Nanobody variants against a DUF6673 domain-containing protein

The target, a DUF6673 domain-containing protein: MIINGVELEDLDIYDVEVAEKYEKVIENINKNQKFEGLKDSVVIRKLCEEIFNVFNELFGEGTDRKVFGDRVNLKICLEAFASLTDQINSQKEELENIVSKYSPNRAQRRAKK

The starting nanobody, numbered sequentially along its chain: QVQLVESGGGLVQPGGSLRLSCVASGFTLLAMMIGFMGWFRQAPGKEREGLSRISNGVKELTSYSDSVKGRFTISRDNAKNTVYLQMNSLKPEDTAVYYCARGDGIFLTPASFDYWGQGTQVTVSS

The predicted pose of the binder on its target:
């Protein structure tokens, strides 16, 4: 996949170790963050650093430096995160199609009679 | 604290329409960009059935069960943190409690969803 002009290997969410890393990343993302009373620059840094950690956890330590360099830019980070999410969700759609093709539900089997 | 709240259920005649809404609150900004939202239903004495899901990212990836395909439409309004289920051509067999759910959504099954609303009753009767 291409993220911020950098080529990364596609995540293989069909691999159990990749799926486990992704689940851990989702758990961390679902934790509440409180930005009340923080300056905008602090909010920008905290969000970007969370996204850096997502990339490092999924693709390996140092990936944030490869993709983002020294920049802490909220727009770049959010666009990168959105692209990552869309790629993962597309794999989930592919998996559902594969399973349906080889193991159709019982209603579909009965309709084919 | 995270919440999913359904609304829009009620009594309707066969052939009628309803639009369900699900408002999500308490999720972080990044959490609102991952996974899927889904609609499920459960009739008395039956298992909870997956109806439709929609991805939370920029692309809208949707899927439907065969039982509702062509009659029900899932959509979302990210500005309102809301997901909709437009239900047309309703039949008595659509009578159930309808649930909004959120999770990884790998499959359109309850096991793929981690957060659930309390449900809204839909009754299709003459």
């Amino acid at each position: 996949m291409i993220i911020n002009g950098v080529e990364l290997e596609d995540l293989d969410i069909y691999d159990v170790e990749v799926a486990e890393k992704y689940e851990k990343v989702i758990e961390n993302i679902n934790k509440n963050q409180k930005f009340e009373g923080l300056k905008d620059s602090v909010v920008i840094r905290k969000l970007c650093e969370e996204i850096f950690n997502v990339f490092n956890e999924l693709f390996g330590e140092g990936t944030d430096r490869k993709v983002f360099g020294d920049r802490v830019n909220l727009k770049i980070c959010l666009e990168a995160f959105a692209s990552l999410t869309d790629q993962i969700n597309s794999q989930k759609e592919e998996l559902e199609n594969i399973v349906s093709k080889y193991s159709p539900n019982r209603a579909q089997r009965r309709a084919k009679k | 604290q995270v919440q999913l709240v359904e609304s829009g259920g009620g009594l309707v005649q066969p052939g009628g329409s309803l639009r369900l809404s699900c408002v999500a609150s308490g999720f972080t900004l990044l959490a609102m960009m991952i996974g899927f939202m889904g609609w499920f239903r459960q009739a008395p004495g039956k298992e909870r059935e997956g109806l439709s899901r929609i991805s939370n990212g920029v692309k809208e990836l949707t899927s439907y069960s065969d039982s509702v395909k062509g009659r029900f439409t899932i959509s979302r309004d990210n500005a309102k943190n809301t997901v909709y289920l437009q239900m047309n051509s309703l039949k008595p067999e659509d009578t159930a409690v309808y649930y909004c759910a959120r999770g990884d959504g790998i499959f359109l099954t309850p096991a793929s969803f981690d957060y659930w609303g309390q449900g809204t009753q839909v009754t299709v009767s003459s």

All structures and binding outcomes here are computed predictions, not measurements.

True or false: glycine in place of the binder's Ile106 strengthens binding. True, predicted binding improves, and this design becomes the incumbent, the best so far and the base for further edits. In CDR3, isoleucine rests against the target's Lys92, which glycine only grazes. The loop may benefit from less bulk or more backbone freedom.

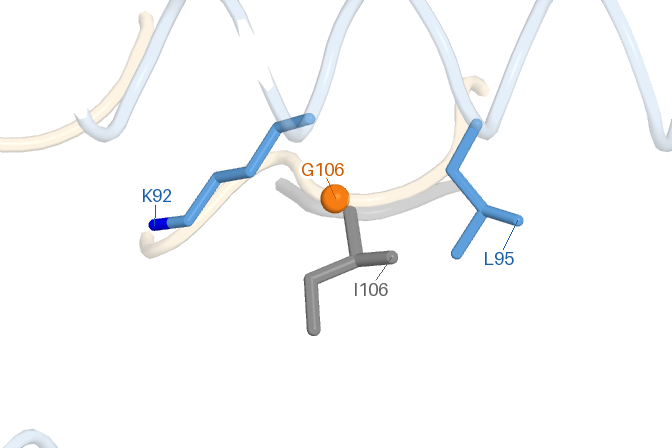
Glycine in place of Ile106 near target Lys92 and Leu95, with the old side chain gray, the new residue orange and target residues blue. Throughout, dashed lines are the polar contacts of just the one model drawn; the discussion ignores those that don't recur across predictions.

Is threonine in place of Ile34 a help, a hindrance or neither? Neither, by prediction, so the incumbent stays. The smaller CDR1 residue keeps the target's Ile26 and Phe81 but loses its Ile29. New contacts, including a hydrogen bond from the binder's Met33 backbone to target Thr85, may compensate.

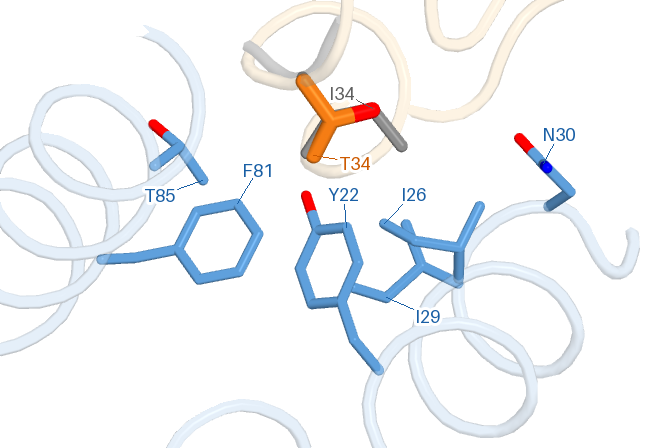
Threonine in place of Ile34, with target Ile26, Ile29 and Phe81.

Where does tryptophan in place of Phe107 stand against the incumbent? Level in predicted binding, and it is not kept. Both CDR3 rings lie against target Leu95, and tryptophan also reaches target Val99, apparently to little benefit.

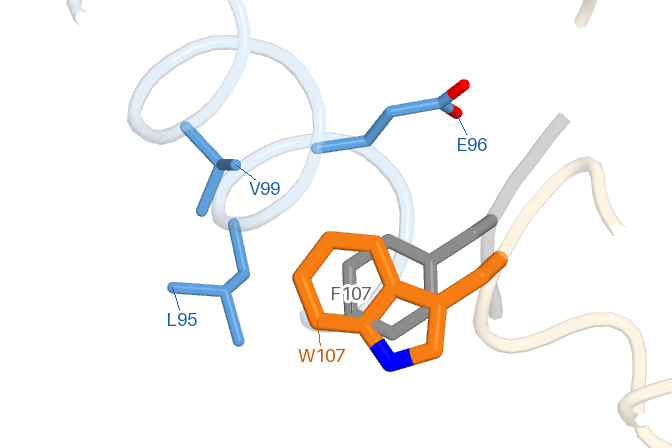
Tryptophan in place of Phe107, with target Leu95, Glu96 and Val99.

Are threonine in place of Ile34 and glutamine in place of Asp104 likely to strengthen binding? Yes, predicted binding improves, and both enter the incumbent. Threonine again lets go of target Ile29. In CDR3, glutamine gives up aspartate's salt bridge to target Lys92, keeps the backbone hydrogen bond to it, and reaches target Ile26. Since threonine alone is neutral, glutamine probably brings the gain, by itself or in partnership. A longer, uncharged side chain may better suit its nonpolar neighbor.

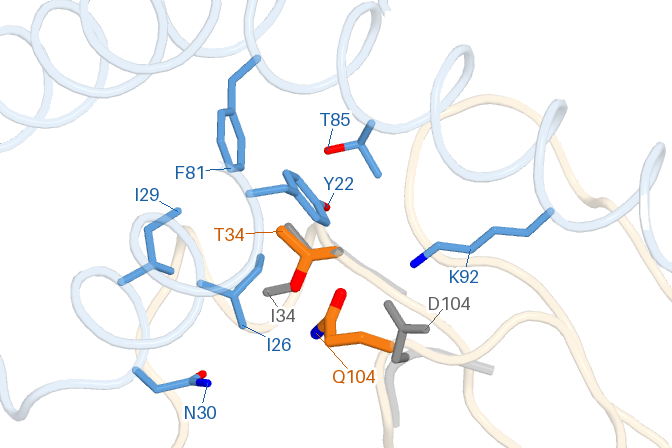
Threonine in place of Ile34 and glutamine in place of Asp104, with target Ile26, Phe81 and Lys92.

How do isoleucine in place of Leu30 and tyrosine in place of Phe36 affect complex formation? It is predicted to be disfavored, and both CDR1 edits are dropped. Isoleucine keeps leucine's contacts with target Ile29, Glu50, Ile51 and Phe81 and adds Leu47, while tyrosine adds hydrogen bonds to target Asn89 and Glu93. However, the binder's Thr28 and Gly35 lose their hydrogen bonds, suggesting that the loop sits less well.

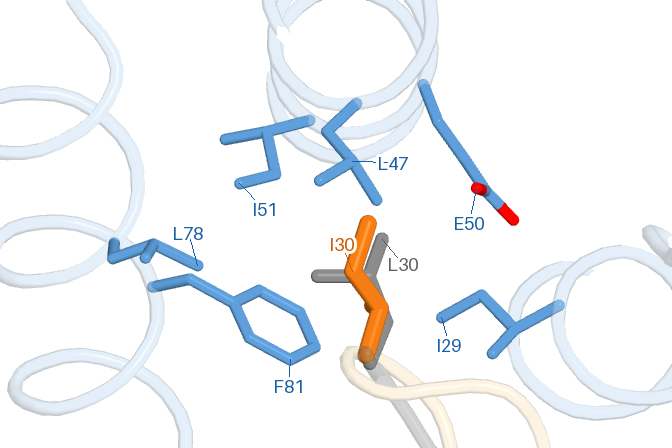
Isoleucine in place of Leu30, with target Ile29, Leu47, Ile51 and Phe81.

True or false: glycine in place of Ser55 strengthens binding. False; predicted binding is essentially unchanged, and serine stays. This CDR2 position largely loses touch with target Asn89, and the binder's Asn56 loses its backbone hydrogen bond there. A new contact between binder Val58 and target Ala82 may offset this.

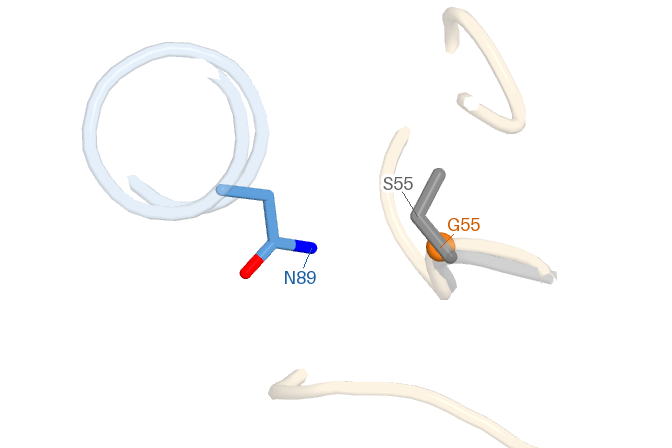
Glycine in place of Ser55, beside target Asn89.

Do lysine in place of Val58 and glutamate in place of Ser112 help, hinder or do neither? They are predicted to help, and both join the incumbent. In CDR2, lysine retains valine's backbone hydrogen bond to target Asp86. It also forms a salt bridge with the target's Glu79, lies along its Ala82 and hydrogen bonds to its Ser83. Position 112 in CDR3 makes no lasting contact either way, so lysine is the likelier contributor, though neither edit is tested alone.

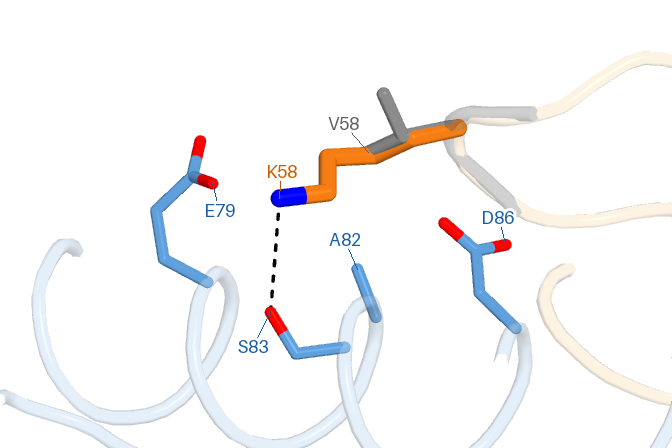
Lysine in place of Val58, with target Glu79, Ala82, Ser83 and Asp86.

Where does a design with isoleucine in place of Leu29 and leucine in place of Gly57 stand? Behind the incumbent in predicted binding. The CDR1 edit trades target Leu78 for target Phe35. In CDR2, leucine presses on target Ala82, Thr85 and Asp86, where glycine makes little contact. The binder's Lys58 loses target Ala82 and Ser83, which suggests crowding.

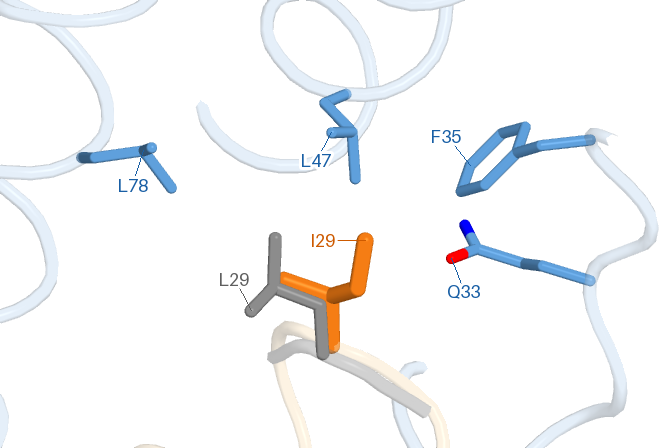
Isoleucine in place of Leu29, with target Phe35, Leu47 and Leu78.

Are leucine in place of Gly35 and arginine in place of Phe36 likely to strengthen binding? No, these CDR1 edits are predicted to weaken it greatly. Glycine's backbone hydrogen bond and phenylalanine's packing, both with target Asn89, disappear, although arginine still meets target Lys92. Losing this hold plausibly explains the drop, but the blame cannot be divided.

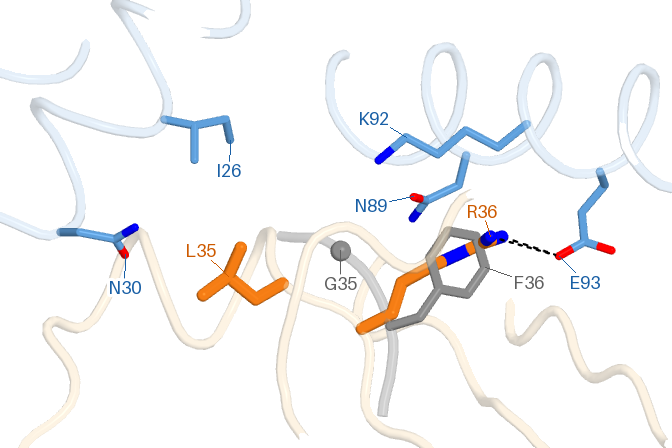
Leucine in place of Gly35 and arginine in place of Phe36, with target Asn89 and Lys92.

What do arginine in place of Leu30 and glutamate in place of Lys58 do to complex formation? It is predicted to be strongly disfavored. Arginine leaves leucine's hydrophobic site at target Ile51 and Phe81 and ends up near the like-charged target Lys31. Glutamate keeps only the backbone bond to target Asp86, forfeiting the salt bridge to target Glu79. Either charge could be costly.

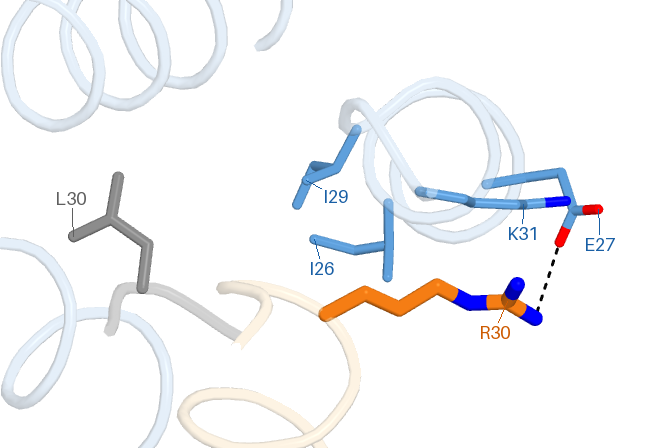
Arginine in place of Leu30, with the old binder overlaid on the new pose, near target Ile26, Ile29 and Lys31.

True or false: serine in place of Lys59 strengthens binding. False; modelled binding is about the same, and lysine stays. The CDR2 backbone bond to target Asp86 survives, while a further hydrogen bond replaces lysine's packing there, apparently an even trade.

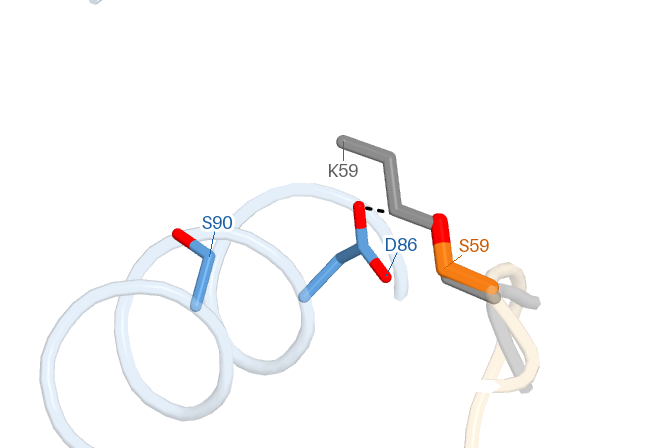
Serine in place of Lys59, with target Asp86 and Ser90.

Are tryptophan in place of Ala31 and histidine in place of Gly57 a help, a hindrance or neither? A predicted hindrance. In CDR1, tryptophan covers target Ile26, Ile29 and Asn30, a patch alanine scarcely reaches. Histidine settles on target Ala82, while the binder's Lys58 loses that contact and its hydrogen bonds to target Ser83 and Asp86. As with leucine, bulk at position 57 may displace its neighbor.

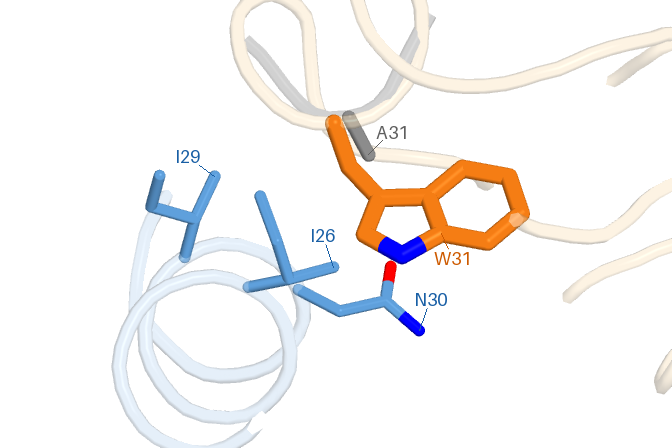
Tryptophan in place of Ala31, with target Ile26, Ile29 and Asn30.

Where do isoleucine in place of Gln104 and tyrosine in place of Gly106 leave the design? Behind the incumbent, by prediction. Isoleucine preserves glutamine's contacts, and tyrosine adds packing against target Ile13, Lys92 and Leu95, plus a hydrogen bond to the Ile13 backbone. Yet the binder's Lys58 and Ser63 lose hydrogen bonds to target Ser83 and Glu96, so local gains may come at a cost elsewhere.

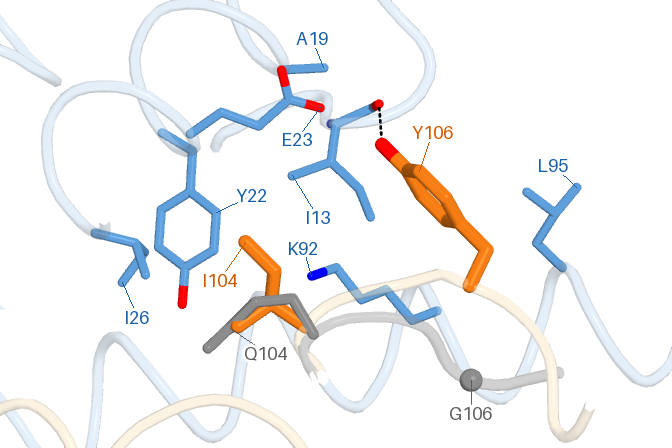
Isoleucine in place of Gln104 and tyrosine in place of Gly106, with target Ile13, Ile26, Lys92 and Leu95.

Is arginine in place of Gly106 likely to strengthen binding? No, it is expected to weaken it. Arginine leans on target Lys92, which glycine only brushes. Like charges may contribute, but uncharged isoleucine also trails glycine here, so bulk or lost flexibility is the more consistent explanation.

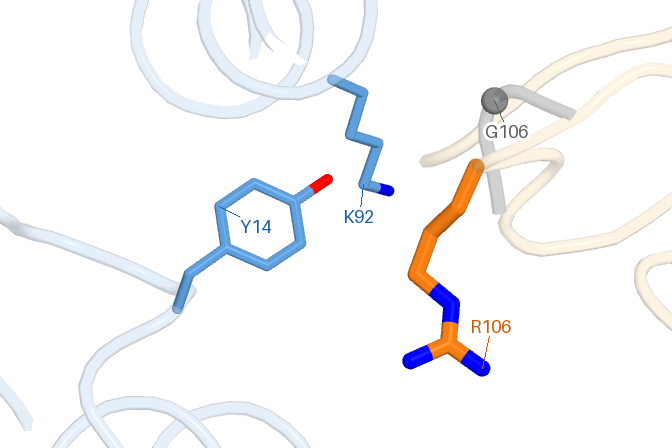
Arginine in place of Gly106, with target Tyr14 and Lys92.

How does complex formation respond to glutamine in place of Leu30 and lysine in place of Leu61? It is predicted to be strongly disfavored. Polar glutamine loses target Glu50, Ile51 and Phe81. In CDR2, lysine exchanges packing on target Asn89 and Glu93 for a salt bridge to the latter. Lost hydrophobic burial is a plausible cause, though neither edit is isolated.

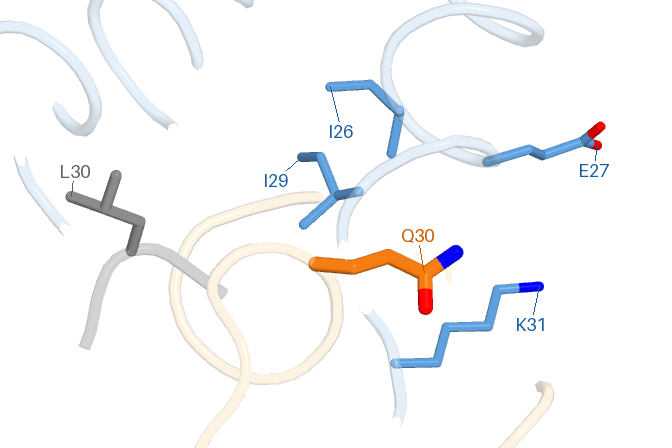
Glutamine in place of Leu30, with the old binder overlaid on the new pose, near target Ile26, Ile29 and Lys31.

True or false: arginine in place of Leu30 with histidine in place of Gly57 strengthens binding. False; predicted binding is far weaker. Neither new residue can be placed reliably, so contacts cannot explain the result, although each edit also appears in another unfavorable pair.

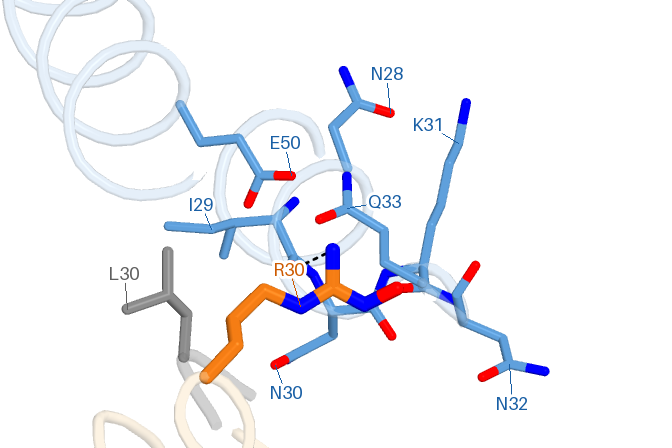
Arginine in place of Leu30, with target Ile29, Lys31 and Glu50.

The best design overall carries Thr34, Lys58, Gln104, Gly106 and Glu112. Its interface is confidently modelled, and it is predicted to bind far better than the start.

Its sequence: QVQLVESGGGLVQPGGSLRLSCVASGFTLLAMMTGFMGWFRQAPGKEREGLSRISNGKKELTSYSDSVKGRFTISRDNAKNTVYLQMNSLKPEDTAVYYCARGQGGFLTPAEFDYWGQGTQVTVSS

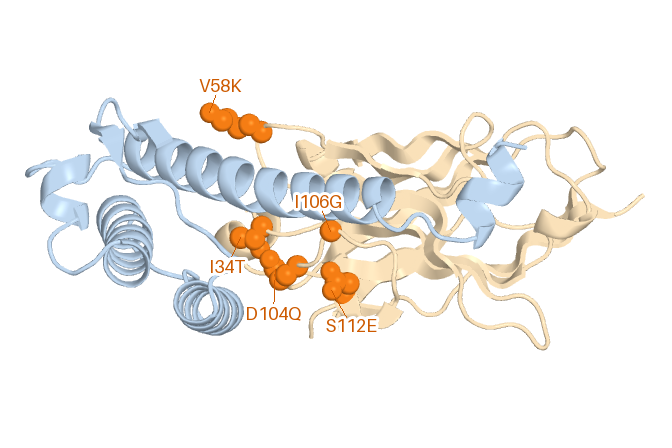
The whole final complex, with the target pale blue, the binder pale orange and side chains that differ from the start as orange spheres.

The predictions favor a binder that anchors CDR1 on nonpolar parts of the target's helices. Binder Leu30 sits against target Ile29, Ile51 and Phe81, and binder Met33 against target Leu78, Phe81 and Ala82, while binder Gly35 and Phe36 hold target Asn89. In CDR2, they favor long, positive side chains facing acidic ones, with binder Lys58 at target Glu79 and the unedited binder Arg53 at target Glu96, alongside a nonpolar leucine at 61. In CDR3, they favor uncharged glutamine at 104, glycine at 106 and an aromatic ring at 107 against target Leu95.

Binder positions 34, 55 and 59 tolerate the smaller residues tried. The predictions argue against replacing Leu30, especially with a polar or charged residue, against negative charge at 58, against bulk at 57 or 106, and against disturbing Gly35 and Phe36 together. Except at 106, these cautions rest on paired edits. Added contacts are not enough in themselves, particularly when existing hydrogen bonds are lost along the way.